Scientist: The target is the fungal RNA-binding protein VTS1: MRSPNSSVKSPNSTRDGKKDEEDVDPKVLEDVPAWLRSLRLHKYTPNFEGMHWKDMVMMDEAALEAKGVAALGARRKMMKTFEIVRKKMGVDTPAGAAASA

The starting design is this minibinder: SIRREFERMARRQRRIMRAGDVAAADRFMDDLTNFYFGVEEYGLASRRDMREMMRLADEMIDEFERFMRRNQ

A model of the two together, with the target as the first chain:
Amino acid sequence: MRSPNSSVKSPNSTRDGKKDEEDVDPKVLEDVPAWLRSLRLHKYTPNFEGMHWKDMVMMDEAALEAKGVAALGARRKMMKTFEIVRKKMGVDTPAGAAASA
Amino acid sequence: SIRREFERMARRQRRIMRAGDVAAADRFMDDLTNFYFGVEEYGLASRRDMREMMRLADEMIDEFERFMRRNQ
């Protein structure tokens, strides 16, 4: 009888599943600095100090600029990411925003 | 090519930081951020090139953070 002791997989190694560019992990959202680092937005971590992700994802582009996100590319990335998070976590925009199609 | 643009940007970052110009280093990070998110948004690079570009961007962000700590 062969002994498959080495079948203790290494489920790790690899992977890179990169397609997950916008996949949302709720545990990461609770750690805003780590979340921003995963998006390569961590230059702006000080600008959001003390904010919970639920408040962050409700900001519009003008609010982001006022918060100090001066780079347009960063604001566009944030707006796209925040929309995805709102949809996945069930947080809709306030009344008055067009219902997303 | 996108890689050559990134190499030019890295050389520019090093010149700015060597000169100790904090305001220019901060503005450079806005340019870098706009560049790599633009490439990502419009799909202008292969998946392999995107992975290398993001690795280089991570290095340049880390250099900026170290520079800012030294210049406080």

Colleague: All the structures and outcomes here are computed predictions, untested by experiment.

Scientist: The first step changes the binder's aspartate 30 to serine and tyrosine 42 to aspartate. Asp30 forms a salt bridge with target Lys43 and rests against Ala71, while Tyr42 grazes target Arg76. What happens?

Colleague: The variant is a poorer predicted binder. Ser30 only brushes the target, and Asp42 makes no lasting contact. Losing the charge pair probably hurts.

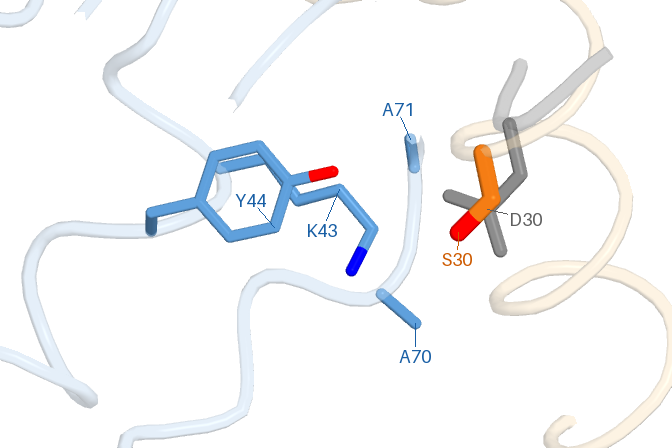
Aspartate 30 to serine near target Lys43, Tyr44 and Ala71, with the old side chain gray, the new orange and target residues blue. Dashes in these pictures mark polar contacts in a single prediction; the text follows the consensus of the predictions, so the two can differ.

Scientist: Back on the starting design, what about glutamate 40 to lysine, glutamate 41 to aspartate and methionine 54 to phenylalanine? The glutamates pair with target Lys77, and with Arg76 and Lys80, respectively. Met54 lies against target Arg40.

Colleague: That is inferior by the score. Phe54 keeps its contact, but the binder's Lys40 puts positive charge beside target Lys77, and the shorter Asp41 seems unable to reach its partners.

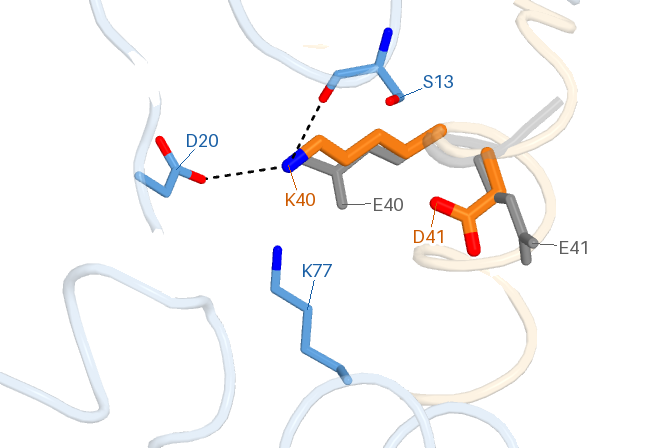
Glutamate 40 to lysine and glutamate 41 to aspartate, with target Asp20 and Lys77.

Scientist: And tyrosine 36 to lysine with glutamate 41 to proline? Tyr36 leans on target Arg40 and hydrogen-bonds to its backbone, and Glu41 has those two salt bridges.

Colleague: A far poorer predicted binder, with no reliable placement on the target. Proline may disrupt the second helix, and lysine may repel the arginine.

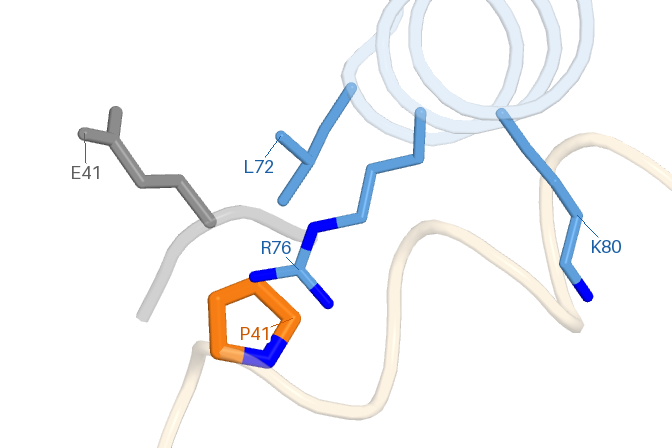
Glutamate 41 to proline, with target Leu72, Arg76 and Lys80.

Scientist: Take asparagine 34 to aspartate and glutamate 65 to lysine. Asn34 touches target Ala71 and hydrogen-bonds to the backbone of Leu72 and Gly73. Glu65 skims target Arg37 and His42.

Colleague: By the score it is far inferior, and its position is uncertain. Aspartate lacks asparagine's hydrogen-bond donor, and lysine brings positive charge toward a basic patch. Either could be responsible.

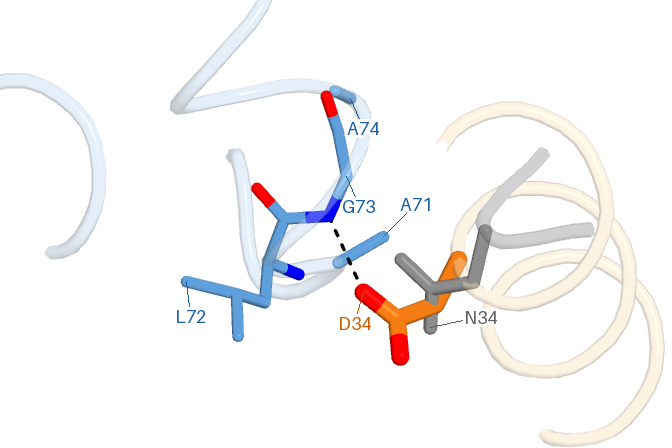
Asparagine 34 to aspartate beside target Ala71, Leu72, Gly73 and Ala74.

Scientist: What of arginine 47 to glutamate and methionine 54 to aspartate? Arg47 hardly reaches target Gly17, Lys18 and Lys19, and Met54 sits against target Arg40.

Colleague: This is a better predicted binder and becomes the working design. Asp54 stays against target Arg40 and pairs with Arg15, which the binder's Met50 now touches too. Glu47 has no stable partner, and Tyr36 loses its backbone bond. The added negative charge plausibly suits this basic surface.

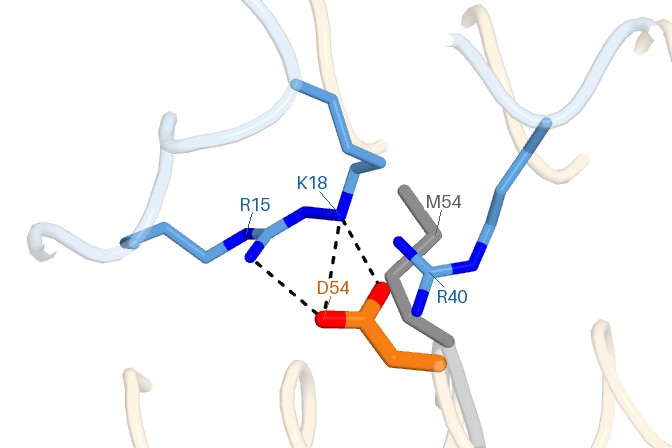
Methionine 54 to aspartate, with target Arg15, Lys18 and Arg40.

Scientist: From there, consider tyrosine 36 to histidine and phenylalanine 64 to serine. Tyr36 still touches and hydrogen-bonds to target Arg40, and Phe64 rests on target Lys43.

Colleague: The result is far inferior by the score. His36 scarcely reaches the arginine, Ser64 loses contact, and the binder shifts. The larger rings probably provide support along those long basic side chains.

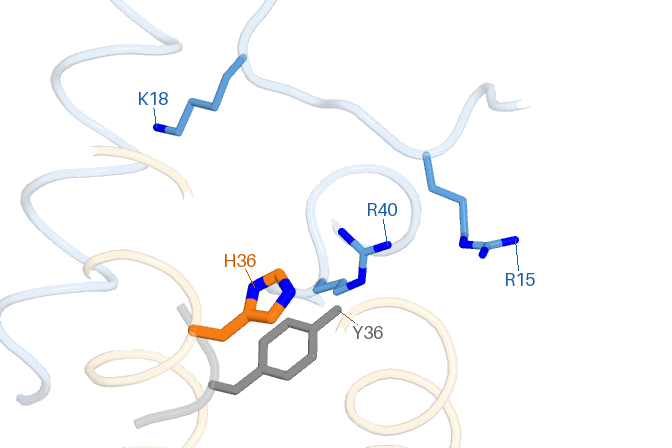
Tyrosine 36 to histidine, with target Arg15, Lys18 and Arg40.

Scientist: Suppose we take phenylalanine 37 to glutamate, glutamate 40 to valine and phenylalanine 64 to methionine. Phe37 nestles among target Arg40, Leu41, Gly73, Ala74 and Lys77. Glu40 pairs with target Arg15 and Lys77, and Phe64 covers Lys43.

Colleague: That gives a much poorer predicted binder, without a trustworthy pose. A charge in Phe37's partly nonpolar pocket is likely costly, though the other substitutions confound this.

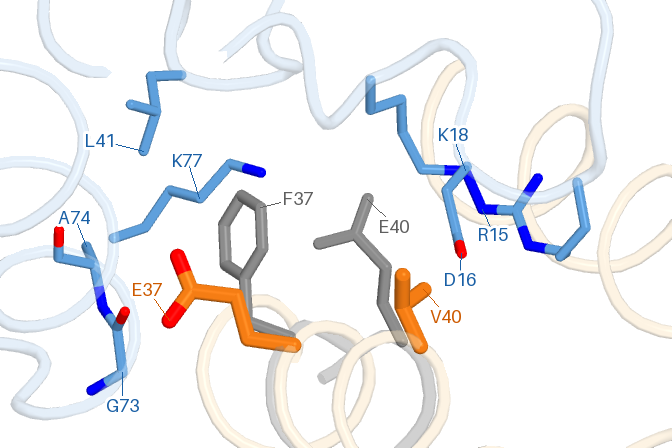
Phenylalanine 37 to glutamate and glutamate 40 to valine, with target Arg15, Leu41, Gly73 and Lys77.

Scientist: How about methionine 50 to tyrosine and aspartate 54 to tryptophan? Met50 touches target Arg15, while Asp54 pairs with it and lies against Arg40.

Colleague: It comes out inferior by the score. Tyr50 and Trp54 rest on target Arg15 and Arg40 respectively, and Tyr36 regains its backbone bond. Apparently that does not repay the lost salt bridge.

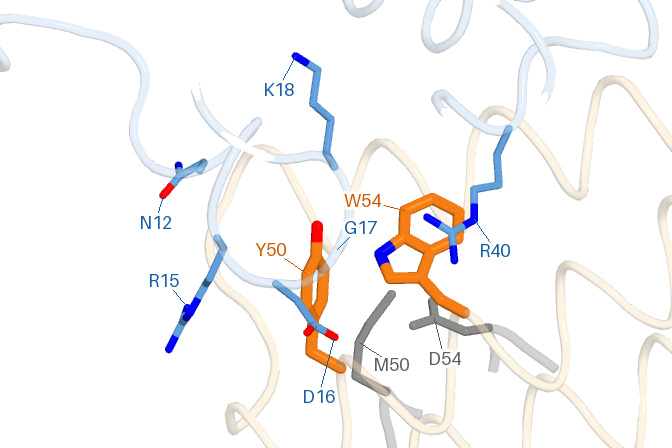
Methionine 50 to tyrosine and aspartate 54 to tryptophan, with target Arg15 and Arg40.

Scientist: And glutamate 40 to phenylalanine with aspartate 54 to serine? Both acids pair with target Arg15, and Glu40 also with Lys77.

Colleague: The variant is a far poorer predicted binder. Phe40 only grazes target Lys77, Ser54 still touches Arg40, and the binder's Met50 leaves Arg15. Removing both charges probably releases that target loop.

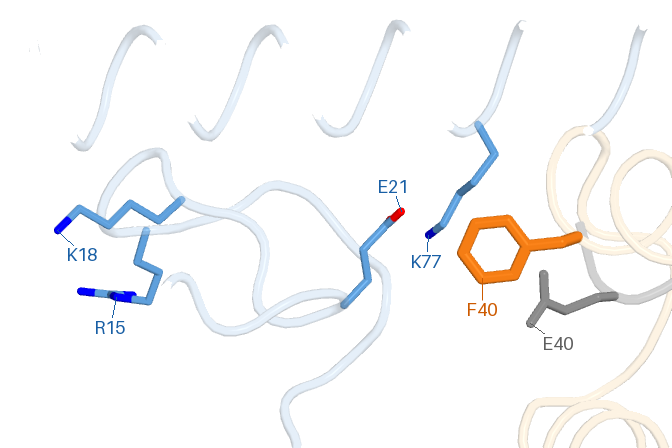
Glutamate 40 to phenylalanine, with target Arg15, Lys18 and Lys77.

Scientist: Next come tyrosine 36 to leucine and glutamate 41 to histidine. Tyr36 engages target Arg40, and Glu41 bridges Arg76 and Lys80.

Colleague: Far inferior by the score. Neither replacement holds a contact, the binder moves, and Asp54 loses target Arg15. Leucine cannot supply tyrosine's hydrogen bond, nor histidine glutamate's negative charge, which may explain the drift.

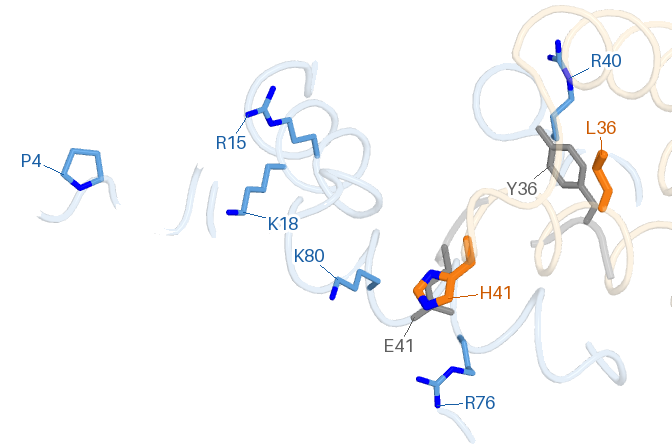
Tyrosine 36 to leucine and glutamate 41 to histidine, with target Arg40, Arg76 and Lys80.

Scientist: What about phenylalanine 37 to valine and glutamate 41 to glutamine? Phe37 fills its pocket by target Leu41, and Glu41 has the same salt bridges.

Colleague: They make a much poorer predicted binder. Val37 reaches only target Gly73 and Lys77, and Gln41 finds no steady partner. I infer that the pocket needs bulk, the neighboring basic pair needs an acid, or both.

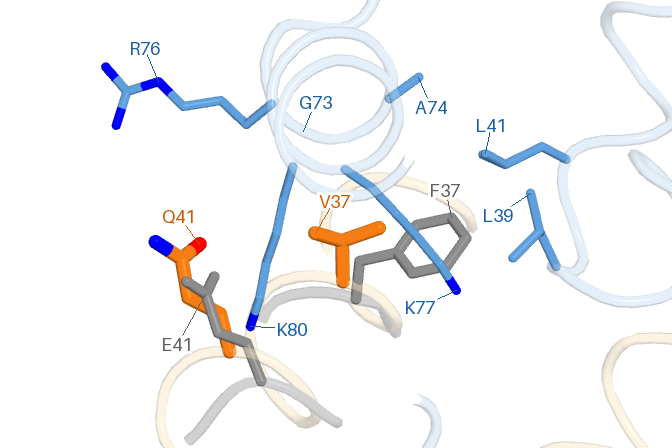
Phenylalanine 37 to valine and glutamate 41 to glutamine, with target Leu41, Gly73, Arg76 and Lys77.

Scientist: Take phenylalanine 37 to tyrosine and aspartate 58 to tyrosine. Phe37 occupies that pocket, while Asp58 lies against target Arg40 in a salt bridge.

Colleague: The pair is far inferior by the score. Tyr37 hydrogen-bonds to the backbone of target Leu39, and Tyr58 to that of Arg37 and Ser38. But the binder shifts, and Met50 and Asp54 lose target Arg15. Accommodating the new bonds may displace the wider interface.

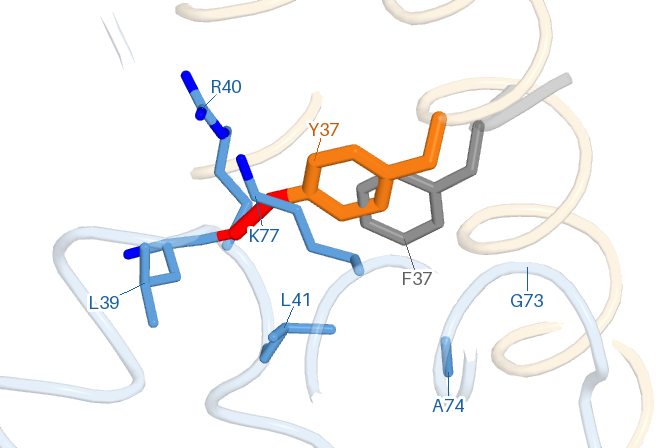
Phenylalanine 37 to tyrosine, with target Leu39, Leu41, Gly73 and Lys77.

Scientist: And glutamate 40 to alanine with aspartate 58 to glutamate? Glu40 pairs with target Arg15 and Lys77, and Asp58 with target Arg40.

Colleague: A far poorer predicted binder, which cannot be placed with confidence. Alanine's inability to form salt bridges is a likely cause, although the longer Glu58 might also fit badly.

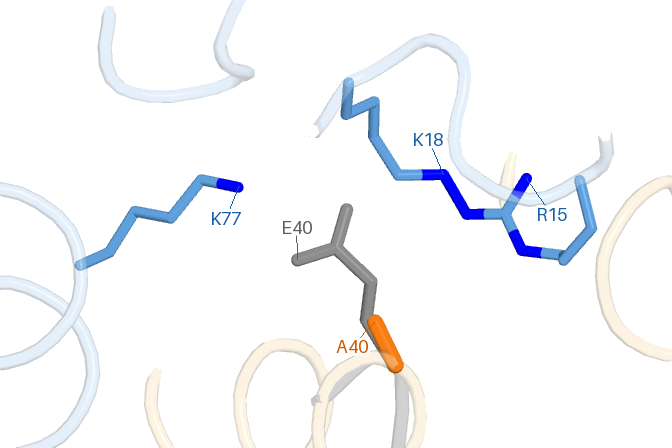
Glutamate 40 to alanine, with target Arg15, Lys18 and Lys77.

Scientist: Consider aspartate 58 to tyrosine with methionine 68 to arginine. Asp58 pairs with target Arg40, and Met68 has no regular contact.

Colleague: This is superior by the score and becomes the working design. Tyr58 lies against target Arg37, Arg40 and His42 and bonds to Arg37's backbone. Arg68 bonds to the backbone of target Lys43 and touches Pro46, while Asp54 loses target Arg15. Broader coverage probably helps. Since both variants carrying Tyr58 share a parent, the earlier drop may reflect Tyr37, the absence of Arg68, or both.

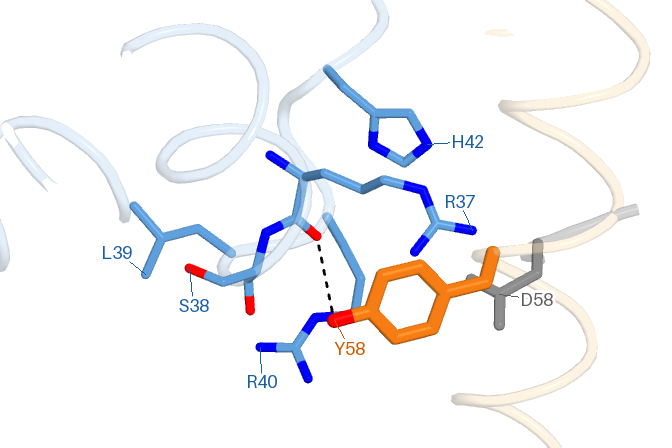
Aspartate 58 to tyrosine, with target Arg37, Ser38, Arg40 and His42.

Scientist: Building on that, what of glutamate 47 to arginine, aspartate 54 to methionine and glutamate 65 to valine? Glu47 has no steady partner, Asp54 now pairs with target Arg40, and Glu65 touches target His42.

Colleague: It is a better predicted binder, so all three enter the working design. The restored Arg47 and Met54 rest on target Arg15 and Arg40 respectively, while Val65 just brushes His42 and Lys43. The contacts don't clearly explain the gain. Perhaps Tyr58 changes what suits position 54.

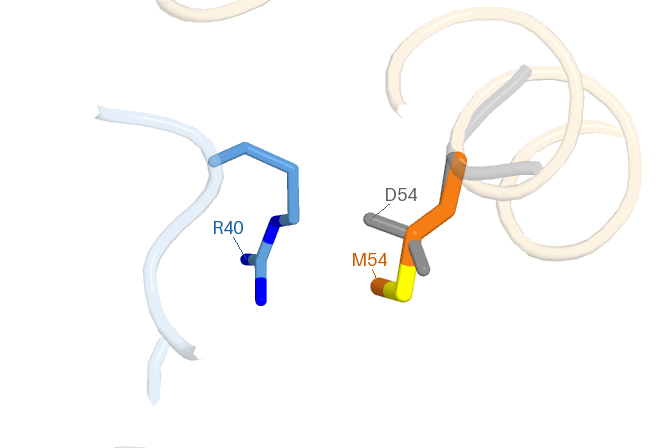
Aspartate 54 to methionine beside target Arg40.

Scientist: Then glutamate 41 to lysine and phenylalanine 64 to valine? Glu41 pairs with target Arg76, and Phe64 lies on Lys43.

Colleague: By the score, that is far inferior, with no dependable pose. Lysine probably repels the arginine, and valine offers less surface than the ring.

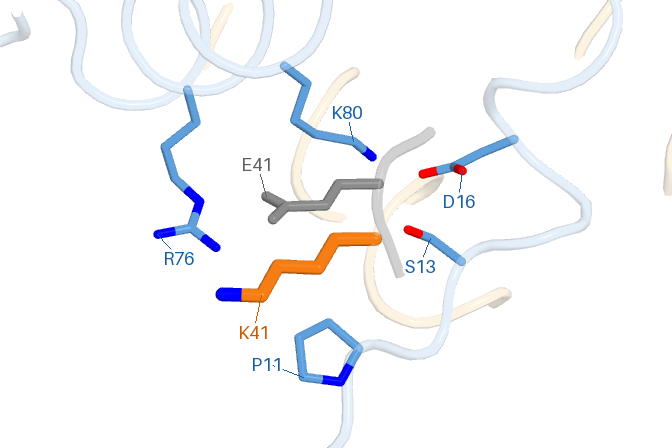
Glutamate 41 to lysine, with target Arg76 and Lys80.

Scientist: How about methionine 54 to isoleucine and aspartate 62 to glycine? Met54 touches target Arg40. Asp62 pairs with target Arg37 and hydrogen-bonds to His42.

Colleague: We get a far poorer predicted binder whose placement is unclear. Glycine cannot make either side-chain interaction and may loosen the third helix. Branched isoleucine could contribute too.

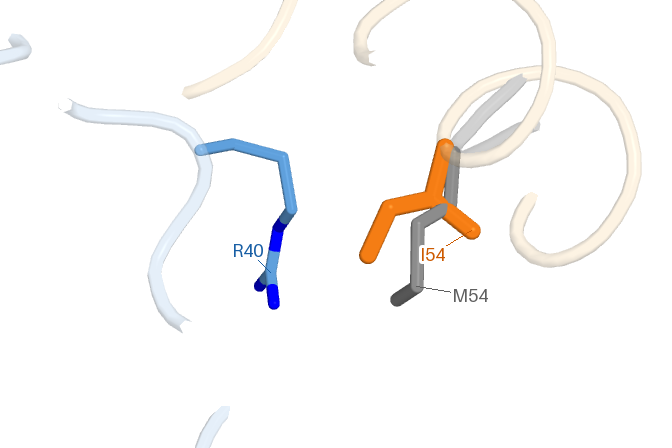
Methionine 54 to isoleucine beside target Arg40.

Scientist: And glutamate 40 to aspartate, aspartate 62 to glycine and phenylalanine 64 to lysine? Glu40 bridges target Arg40 and Lys77, though near the like-charged Asp20. Asp62 holds target Arg37 and His42, and Phe64 covers Lys43.

Colleague: This is far inferior by the score, again without a credible pose. A shorter acid, a missing side chain and lysine facing lysine could each be to blame.

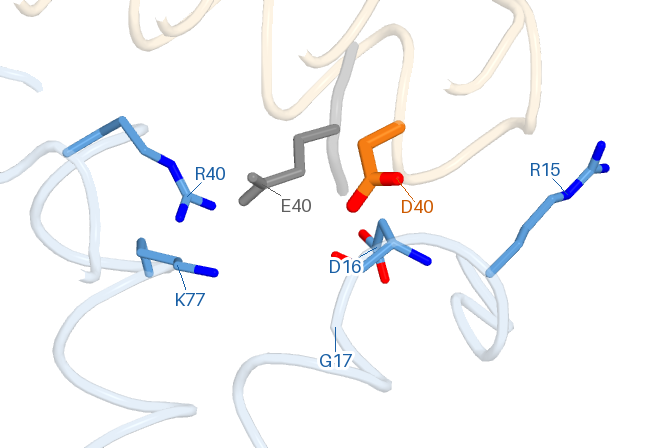
Glutamate 40 to aspartate, with target Arg15, Arg40 and Lys77.

Scientist: Which design is best overall?

Colleague: The working design, a far better predicted binder than the start, with a confidently modelled interface: SIRREFERMARRQRRIMRAGDVAAADRFMDDLTNFYFGVEEYGLASRRDMREMMRLAYEMIDEFVRFRRRNQ

Its net substitutions are aspartate 58 to tyrosine, glutamate 65 to valine and methionine 68 to arginine, although Arg68's contacts are not evident in the final complex.

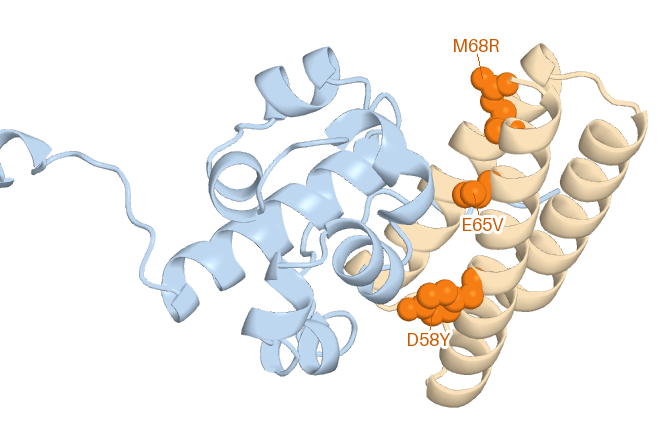
The final complex, with the target pale blue, the binder pale orange and side chains that differ from the start as orange spheres.

Scientist: So what does this target want?

Colleague: The predictions favor well-placed acids around nonpolar contacts, though every step combines substitutions, so individual roles are inferred. On the binder's second helix, Phe37 fills the pocket by target Leu41 and Gly73, and Asn34 bonds to nearby backbone. Asp30 pairs with target Lys43, Glu40 with target Arg40 and Lys77, and Glu41 with Arg76. Tyr36 also seems worth keeping.

On the binder's third helix, Tyr58, Ile61 and Phe64 cover the target's stretch from Arg37 to Lys43, and Asp62 holds target Arg37 and His42. Position 54 accepts aspartate or methionine, depending on context. The predictions disfavor shortening, neutralizing or reversing the acids at 40 and 41, replacing the rings at 36, 37 and 64, and putting proline or glycine into these helices.